Biochemist: The target is a UPF0033 domain-containing protein from Rhodobacterales: MDTDAYDPGIPPDLVIDTRGLLCPLPVLRARKALKALEPGAILEMSADDPAARIDVPHFCTEQGHVLLSLREDGADLVFRLRKGG

The starting antibody Fv is: VH: QVQLVQSGAEVKKPGSSVKVSCKASGGSFDNFVAHWVRQAPGQGLEYLGYINPLYGTANYNEKFKGRVTITADKSTSTAYMELSSLRSEDTAVYYCARKLSYEGEPYRMYWGQGTMVTVSS VL: DVVMTQSPLSLPVTLGQPASISCRSSQSLVDSYGDTFLYWFQQRPGQSPRRLIYKASNLDSGVPDRFSGSGSGTDFTLKISRVEAEDVGVYYCMQGLDDPWTFGQGTKLEIK

The predicted pose of the binder on its target:
């Protein structure tokens, strides 16, 4: 994972919690959340299914969104995505 | 129908603190960050910081670190901003802003009506 | 902090005529993915701010199409093709790329 654009001083627009959900649910939740946002909006999402490490970047590539960052916080994976336009 | 409603105007003495509330009503809320901005009389807008309501974590403009505290109560859809050690230059209208949606519509950014805080001896 | 400079600071305009407001940033507002983090807000007298334009050129929902935004890099323009009475107010540009978010000093639009 090549992530380099994280800045905690820049607020995300929307945060969602997908911990406790297994593939494909985290990506489906991200898709629903992003559908309602304007292009360029930042979604922050947490997940704890290890598959999300693969699935979320793939989702971004396939749907034209930008993966801004991934960081690990204990067992949690915290992603920031920017909605493509 | 969708709105952000802030607490009423306050007059404060220097050295005291003020806590302004901002309640979301009439729409889907609450995984959206809440922003705080102020506007001194006759002047422009100044960003104070935001809170992530999911984690309860706040991020502050460095200029106000140590004096500003931003919190949220998810159960009441309310964000709070508290400013301590008030000075006369803190006299301003304080605004909250966050995205809200109305039934089936895209989220839009809404601003509260503003809360005038006057600091005078 | 990124400095946002607006001109003019006061803009008297005749009803029905065009208006143009300039905003310059102290650094590029384009990120490494090509998105531009420049926003325009309107504040009518006695009211809260309202977003007009996001990402330099996109009209927010419910904003009349007589408003438009353009520019890239460090130089941006808000245009009103035909000024109406309800357009009176103060207009702010804002950058959302760098911490903290910063605003221009405002442009007061008045009907002469």
């Amino acid at each position: 994972m090549d992530t380099d654009a994280y800045d905690p001083g820049i607020p995300p627009d929307l945060v969602i919690d997908t911990r406790g959900l297994l593939c494909p649910l985290p990506v489906l939740r991200a898709r629903k959340a992003l559908k309602a946002l304007e292009p360029g909006a930042i979604l922050e999402m947490s997940a704890d299914d290890p598959a999300a490490r693969i699935d979320v970047p793939h989702f971004c590539t396939e749907q034209g969104h930008v993966l801004l960052s991934l960081r690990e916080d204990g067992a949690d994976l915290v992603f920031r995505l920017r909605k493509g336009g | 129908q969708v709105q952000l409603v802030q607490s009423g105007a306050e007059v404060k003495k220097p050295g005291s603190s003020v806590k302004v509330s901002c309640k979301a009503s009439g729409g889907s809320f609450d995984n959206f960050v809440a922003h705080w901005v102020r506007q001194a009389p006759g002047q422009g807008l100044e960003y104070l910081g935001y809170i992530n309501p999911l984690y309860g974590t706040a991020n502050y403009n460095e200029k106000f670190k140590g004096r500003v505290t931003i919190t949220a109560d998810k159960s009441t859809s309310t964000a709070y901003m508290e400013l301590s050690s008030l000075r006369s230059e803190d006299t301003a209208v304080y605004y909250c802003a966050r995205k809200l949606s109305y039934e089936g519509e895209p989220y839009r950014m809404y601003w509260g009506q503003g809360t005038m805080v006057t600091v005078s001896s | 902090d990124v400095v946002m400079t607006q001109s003019p600071l006061s803009l008297p305009v005749t009803l029905g005529q065009p208006a143009s407001i300039s905003c310059r940033s102290s650094q590029s507002l384009v990120d490494s993915y090509g998105d531009t983090f420049l926003y325009w807000f309107q504040q009518r007298p006695g009211q809260s701010p309202r977003r007009l334009i996001y990402k330099a050129s996109n009209l927010d929902s419910g904003v009349p199409d007589r408003f438009s935004g353009s520019g890239s890099g460090t130089d941006f323009t808000l245009k009103i093709s035909r000024v109406e009475a309800e357009d009176v107010g103060v207009y702010y540009c804002m950058q959302g790329l760098d911490d903290p978010w910063t605003f221009g000093q405002g442009t007061k639009l008045e009907i002469k």

How does it sit?

Structural biologist: The structures and binding effects are all predictions, so experiments might disagree. Numbering runs sequentially along each chain. The heavy chain follows the target's loop and strand from Pro8 to Asp17 and reaches Glu38 and Glu44. The light chain meets target Pro11, Val66, Leu68 and Arg82.

Biochemist: If heavy-chain asparagine 52 to lysine and light-chain lysine 55 to methionine were the only differences, would predicted binding remain the same?

Structural biologist: No, it is expected to increase. Heavy-chain Lys52 replaces a hydrogen bond to target Glu44 with a salt bridge, despite target Arg80 nearby. Light-chain Met55 touches target Gly40 as lysine does. The charge pair plausibly helps, though neither substitution is isolated. This mutant becomes the baseline.

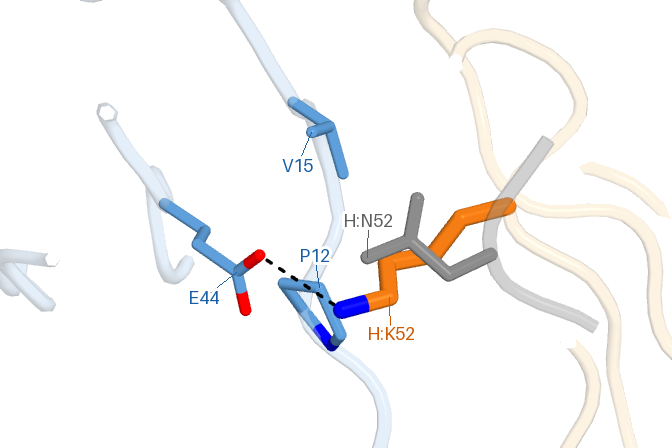
Heavy-chain asparagine 52 to lysine, with the old side chain gray, the new orange, and target Pro12, Val15 and Glu44 blue. The close-ups each come from a single predicted structure, whose polar contacts are dashed; only those that persist from model to model count as bonds in the text.

Biochemist: Compare heavy-chain tyrosine 50 to leucine plus light-chain phenylalanine 37 to tryptophan with the baseline: which is predicted to bind more tightly?

Structural biologist: The baseline, by a wide computed margin. Heavy-chain Tyr50 hydrogen-bonds to the backbone of target Pro8 and lies against Ile10, Pro11 and Pro12, while light-chain Phe37 grazes target Arg82. The mutant cannot be placed reliably, so blaming the lost tyrosine is an inference.

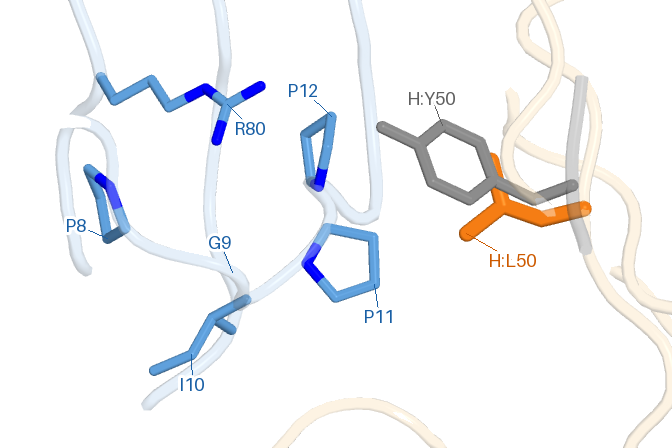
Heavy-chain tyrosine 50 to leucine, beside target Pro8 through Pro12.

Biochemist: I'm tempted to drop heavy-chain tyrosine 50 to valine with light-chain methionine 55 to threonine. Would I miss a better predicted binder?

Structural biologist: No, modelled binding declines steeply. The pose is uncertain, but valine probably cannot span the target loop as tyrosine does, and threonine may fall short of target Gly40.

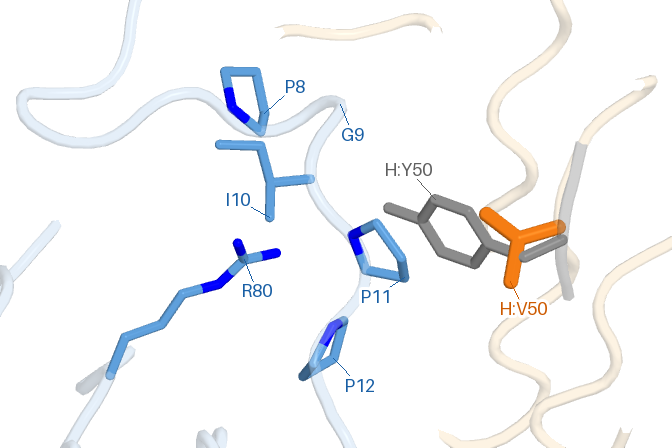
Heavy-chain tyrosine 50 to valine, laid onto the baseline pose near target Pro8 through Pro12.

Biochemist: Judge heavy-chain asparagine 31 to phenylalanine with light-chain aspartate 35 to glutamate: does computed binding drop?

Structural biologist: Yes, it drops in the prediction. Heavy-chain Phe31 keeps the backbone pairing with target Val15 but cannot make asparagine's additional hydrogen bond there. Light-chain Glu35 touches target Arg82 without aspartate's salt bridge. Either loss could matter.

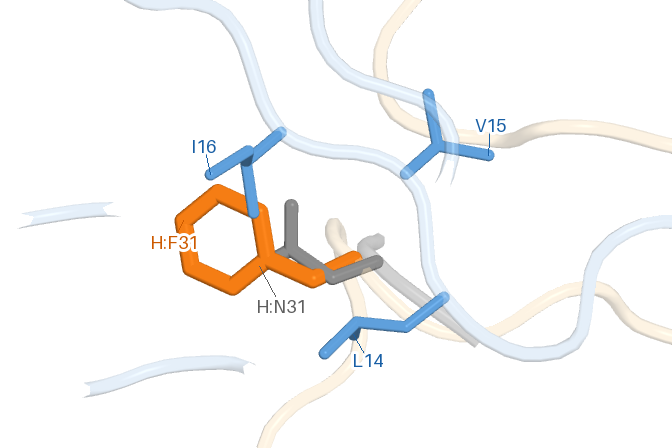
Heavy-chain asparagine 31 to phenylalanine, beside target Leu14, Val15 and Ile16.

Biochemist: With only light-chain aspartate 35 to glutamate and aspartate 99 to asparagine, would modelled binding stay the same?

Structural biologist: No, it is expected to increase. Light-chain Asp99 sits near target Asp7, whereas asparagine is neutral and gains a backbone hydrogen bond to it. Light-chain Glu35 again lacks the salt bridge, so relief of repulsion seems the likelier explanation. Both substitutions join the baseline.

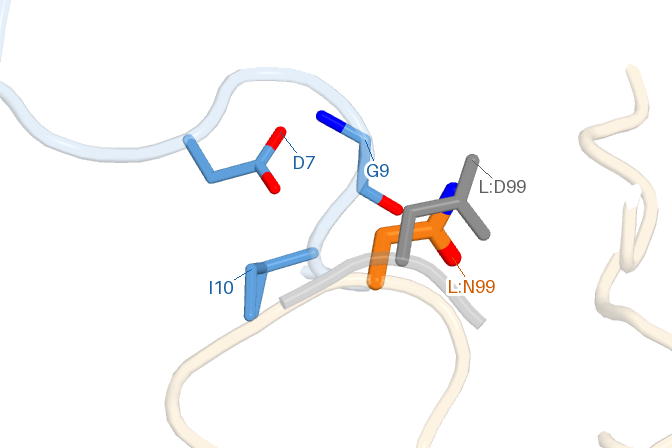
Light-chain aspartate 99 to asparagine, beside target Asp7, Gly9 and Ile10.

Biochemist: Which is expected to bind more tightly, the baseline or a mutant with heavy-chain tyrosine 50 to alanine, serine 101 to aspartate and tyrosine 107 to phenylalanine?

Structural biologist: The baseline is predicted to, by far. The mutant has no dependable pose, but it removes three hydroxyls from residues that hydrogen-bond to the target: heavy-chain Tyr50 to the Gly9 backbone, Ser101 to the Ala36 backbone and Tyr107 to Asp13.

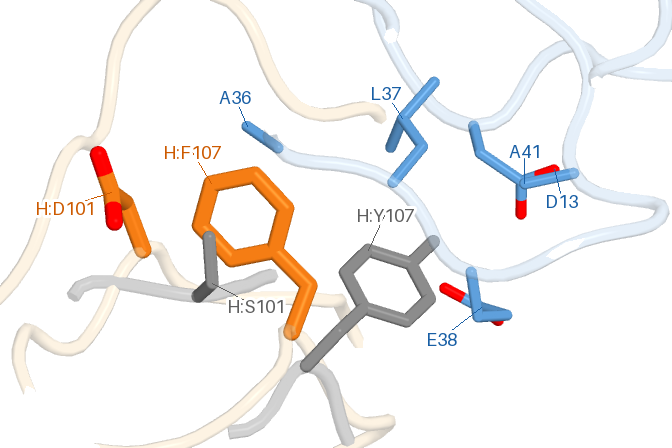
Heavy-chain tyrosine 107 to phenylalanine and serine 101 to aspartate, near target Asp13, Ala36 and Glu38.

Biochemist: Would skipping heavy-chain asparagine 31 to leucine with lysine 99 to arginine mean missing a better predicted binder?

Structural biologist: No, computed binding falls sharply. Leucine lacks the amide that bonds to the backbone of target Val15. Arginine keeps the charge that pairs with target Asp13, but is bulkier. Without a trustworthy pose, the cause stays open.

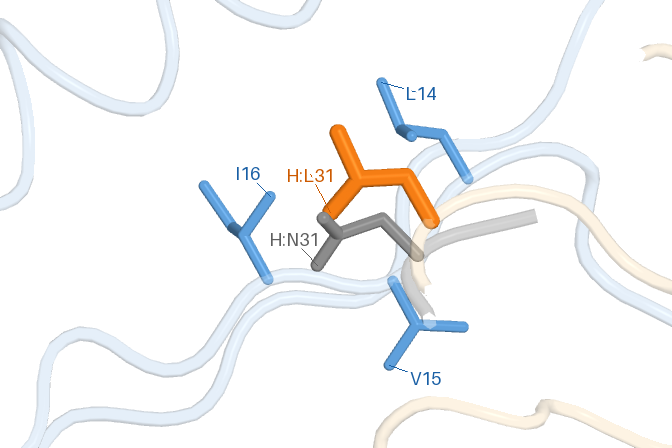
Heavy-chain asparagine 31 to leucine, laid onto the baseline pose near target Leu14, Val15 and Ile16.

Biochemist: Judge heavy-chain lysine 52 to arginine with light-chain tryptophan 101 to aspartate: does modelled binding drop?

Structural biologist: Yes, a large drop is predicted. Heavy-chain Arg52 preserves the salt bridge to target Glu44, but light-chain Asp101 hardly reaches target Pro11, which tryptophan covers. Aromatic rings suit proline's nonpolar face, so that loss is my suspect, although contacts also shift around heavy-chain Tyr107.

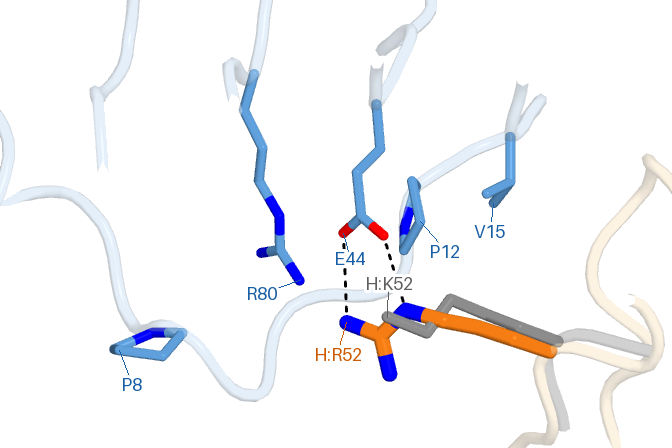
Heavy-chain lysine 52 to arginine, near target Val15, Glu44 and Arg80.

Biochemist: If heavy-chain tyrosine 55 to asparagine and light-chain tyrosine 33 to lysine were the only differences, would predicted binding hold?

Structural biologist: No, modelled binding decreases. Heavy-chain Tyr55 rests on target Val15 and Asp17 and hydrogen-bonds to Ser46, while the shorter asparagine makes no lasting contact. Light-chain Lys33 still meets target Val66 and Leu68, suggesting the heavy-chain substitution costs more.

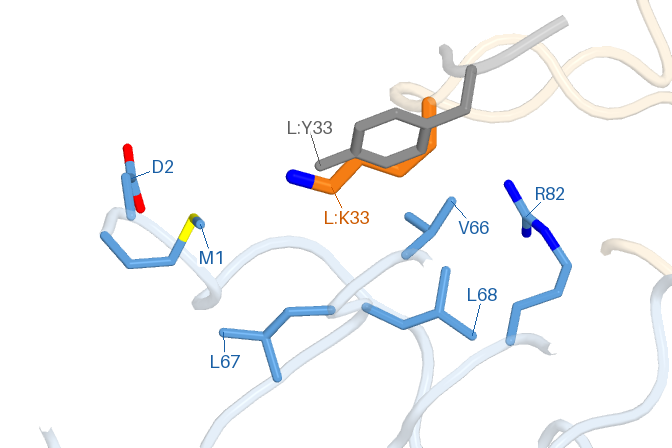
Light-chain tyrosine 33 to lysine, near target Val66, Leu68 and Arg82.

Biochemist: Compare heavy-chain lysine 52 to isoleucine plus light-chain glycine 96 to tyrosine with the baseline: which is expected to be tighter?

Structural biologist: The predictions strongly favor the baseline. Heavy-chain Ile52 keeps contact with target Pro12 and Val15 but forfeits the Glu44 salt bridge. Light-chain Tyr96 only brushes target Ile10, like glycine, and heavy-chain Tyr50 loses some loop contacts. Lost charge and added bulk may both hurt.

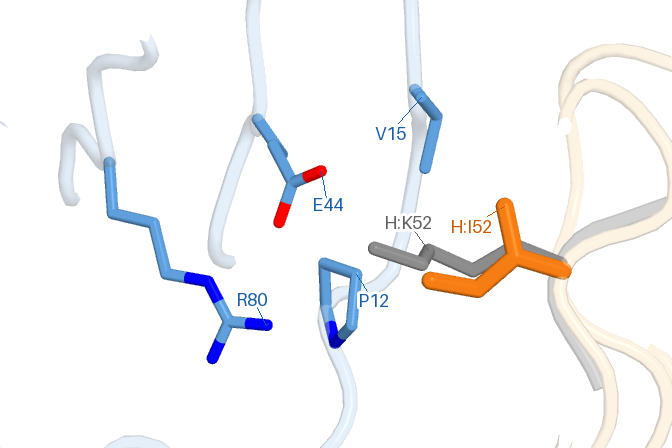
Heavy-chain lysine 52 to isoleucine, near target Pro12, Val15 and Glu44.

Biochemist: I'm tempted to drop heavy-chain asparagine 31 to threonine, lysine 99 to proline and tyrosine 107 to arginine. Would I miss a predicted gain in binding?

Structural biologist: No, much weaker binding is expected. Proline cannot keep lysine's salt bridge to target Asp13, and arginine replaces a ring lying against target Asp13, Leu37 and Glu38. Threonine may miss asparagine's bond to target Val15. The pose is too uncertain to apportion blame.

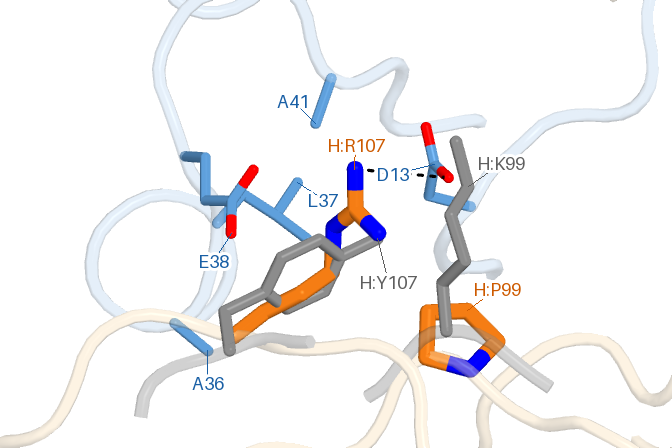
Heavy-chain tyrosine 107 to arginine and lysine 99 to proline, near target Asp13, Leu37 and Glu38.

Biochemist: Judge heavy-chain asparagine 31 to isoleucine with leucine 54 to isoleucine: does computed binding drop?

Structural biologist: Yes, predicted binding drops greatly, and no reliable pose emerges. In the baseline, heavy-chain Asn31 bonds to target Val15, and heavy-chain Leu54 nestles against target Val15 and Ile16. Losing the amide, or branching closer to the backbone, might disturb that fit.

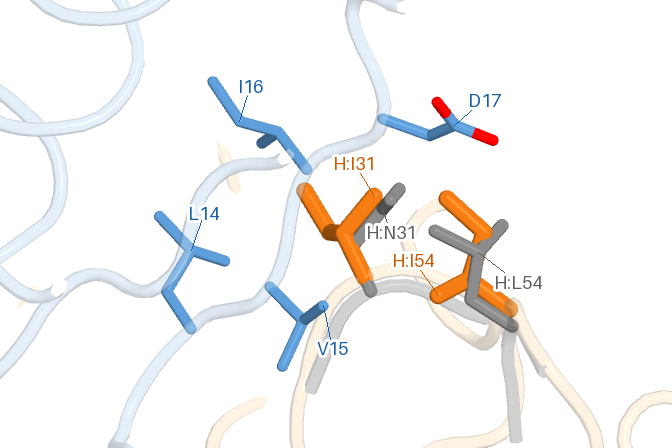
Heavy-chain asparagine 31 and leucine 54, each to isoleucine, beside target Leu14 through Asp17.

Biochemist: With heavy-chain lysine 99 to proline and tyrosine 107 to leucine, plus light-chain asparagine 99 to phenylalanine, would predicted binding remain the same?

Structural biologist: No, computed binding increases. Light-chain Phe99 keeps the backbone bond to target Asp7 and extends its contact from Gly9 to Ile10 and Pro11. Heavy-chain Pro99 touches target Asp13 without a salt bridge, and heavy-chain Leu107 loses target Asp13 but keeps Leu37 and Glu38. Added nonpolar contact may outweigh the polar losses. All three enter the baseline.

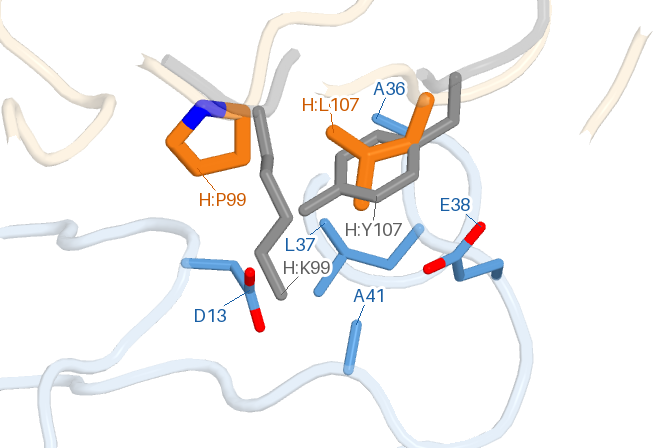
Heavy-chain tyrosine 107 to leucine and lysine 99 to proline, near target Asp13, Leu37 and Glu38.

Biochemist: Compare heavy-chain asparagine 31 to leucine plus light-chain glutamate 35 to aspartate with the baseline: which is expected to bind more tightly?

Structural biologist: The baseline, with a large predicted lead. Light-chain Asp35 regains the salt bridge to target Arg82, but heavy-chain Leu31 retains only the backbone pairing with target Val15. That again suggests asparagine's extra hydrogen bond matters.

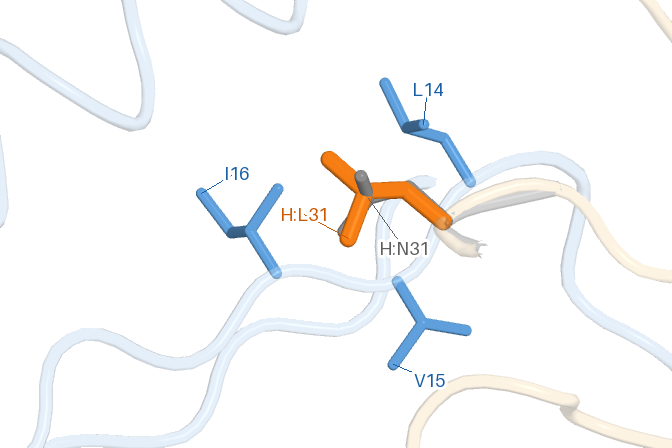
Heavy-chain asparagine 31 to leucine, beside target Leu14, Val15 and Ile16.

Biochemist: Would dropping light-chain serine 32 to histidine with tyrosine 33 to leucine mean missing a computed gain in binding?

Structural biologist: No, it is predicted to bind about the same. Light-chain His32 trades a hydrogen bond to target Asp4 for contact with Ala5. Light-chain Leu33 keeps target Val66 but loses Leu68 and a bond to the Leu67 backbone. The contacts don't explain this tolerance, and the baseline stays.

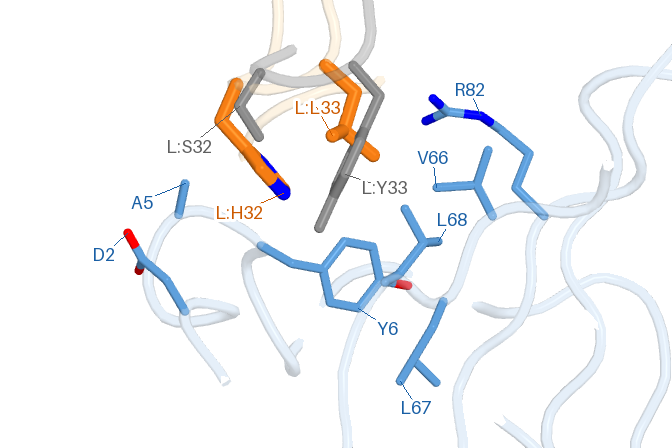
Light-chain tyrosine 33 to leucine and serine 32 to histidine, near target Ala5, Val66 and Leu68.

Biochemist: Which design is best overall?

Structural biologist: The one with heavy-chain Lys52, Pro99 and Leu107 and light-chain Glu35, Met55 and Phe99. It is predicted to bind far better than the start, with moderate confidence in its interface: VH: QVQLVQSGAEVKKPGSSVKVSCKASGGSFDNFVAHWVRQAPGQGLEYLGYIKPLYGTANYNEKFKGRVTITADKSTSTAYMELSSLRSEDTAVYYCARPLSYEGEPLRMYWGQGTMVTVSS VL: DVVMTQSPLSLPVTLGQPASISCRSSQSLVDSYGETFLYWFQQRPGQSPRRLIYMASNLDSGVPDRFSGSGSGTDFTLKISRVEAEDVGVYYCMQGLDFPWTFGQGTKLEIK

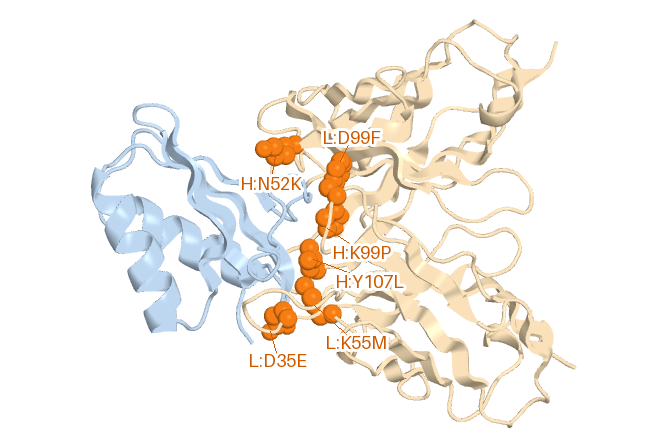
The final complex, with the target pale blue, the binder pale orange and side chains that differ from the start as orange spheres.

Biochemist: What does this target want from a binder?

Structural biologist: No substitution appears alone, so each preference is inferred. The predictions favor aromatic rings around the target's Gly9 to Pro11 stretch, from heavy-chain Tyr50 and light-chain Phe99 and Trp101. Along target Val15, they favor the heavy chain's amide at 31, leucine at 54 and tyrosine at 55, with a positive charge at 52 facing target Glu44.

Heavy-chain Pro99 and Leu107 can supply nonpolar contact near target Asp13 and Leu37, at least alongside light-chain Phe99. Light-chain 32 and 33 show some latitude, and the salt bridge from light-chain 35 seems dispensable. The predictions argue against shrinking heavy-chain Tyr50 or Tyr55, replacing heavy-chain Asn31, or putting an acid at light-chain 99 or 101, facing target Asp7 and Pro11.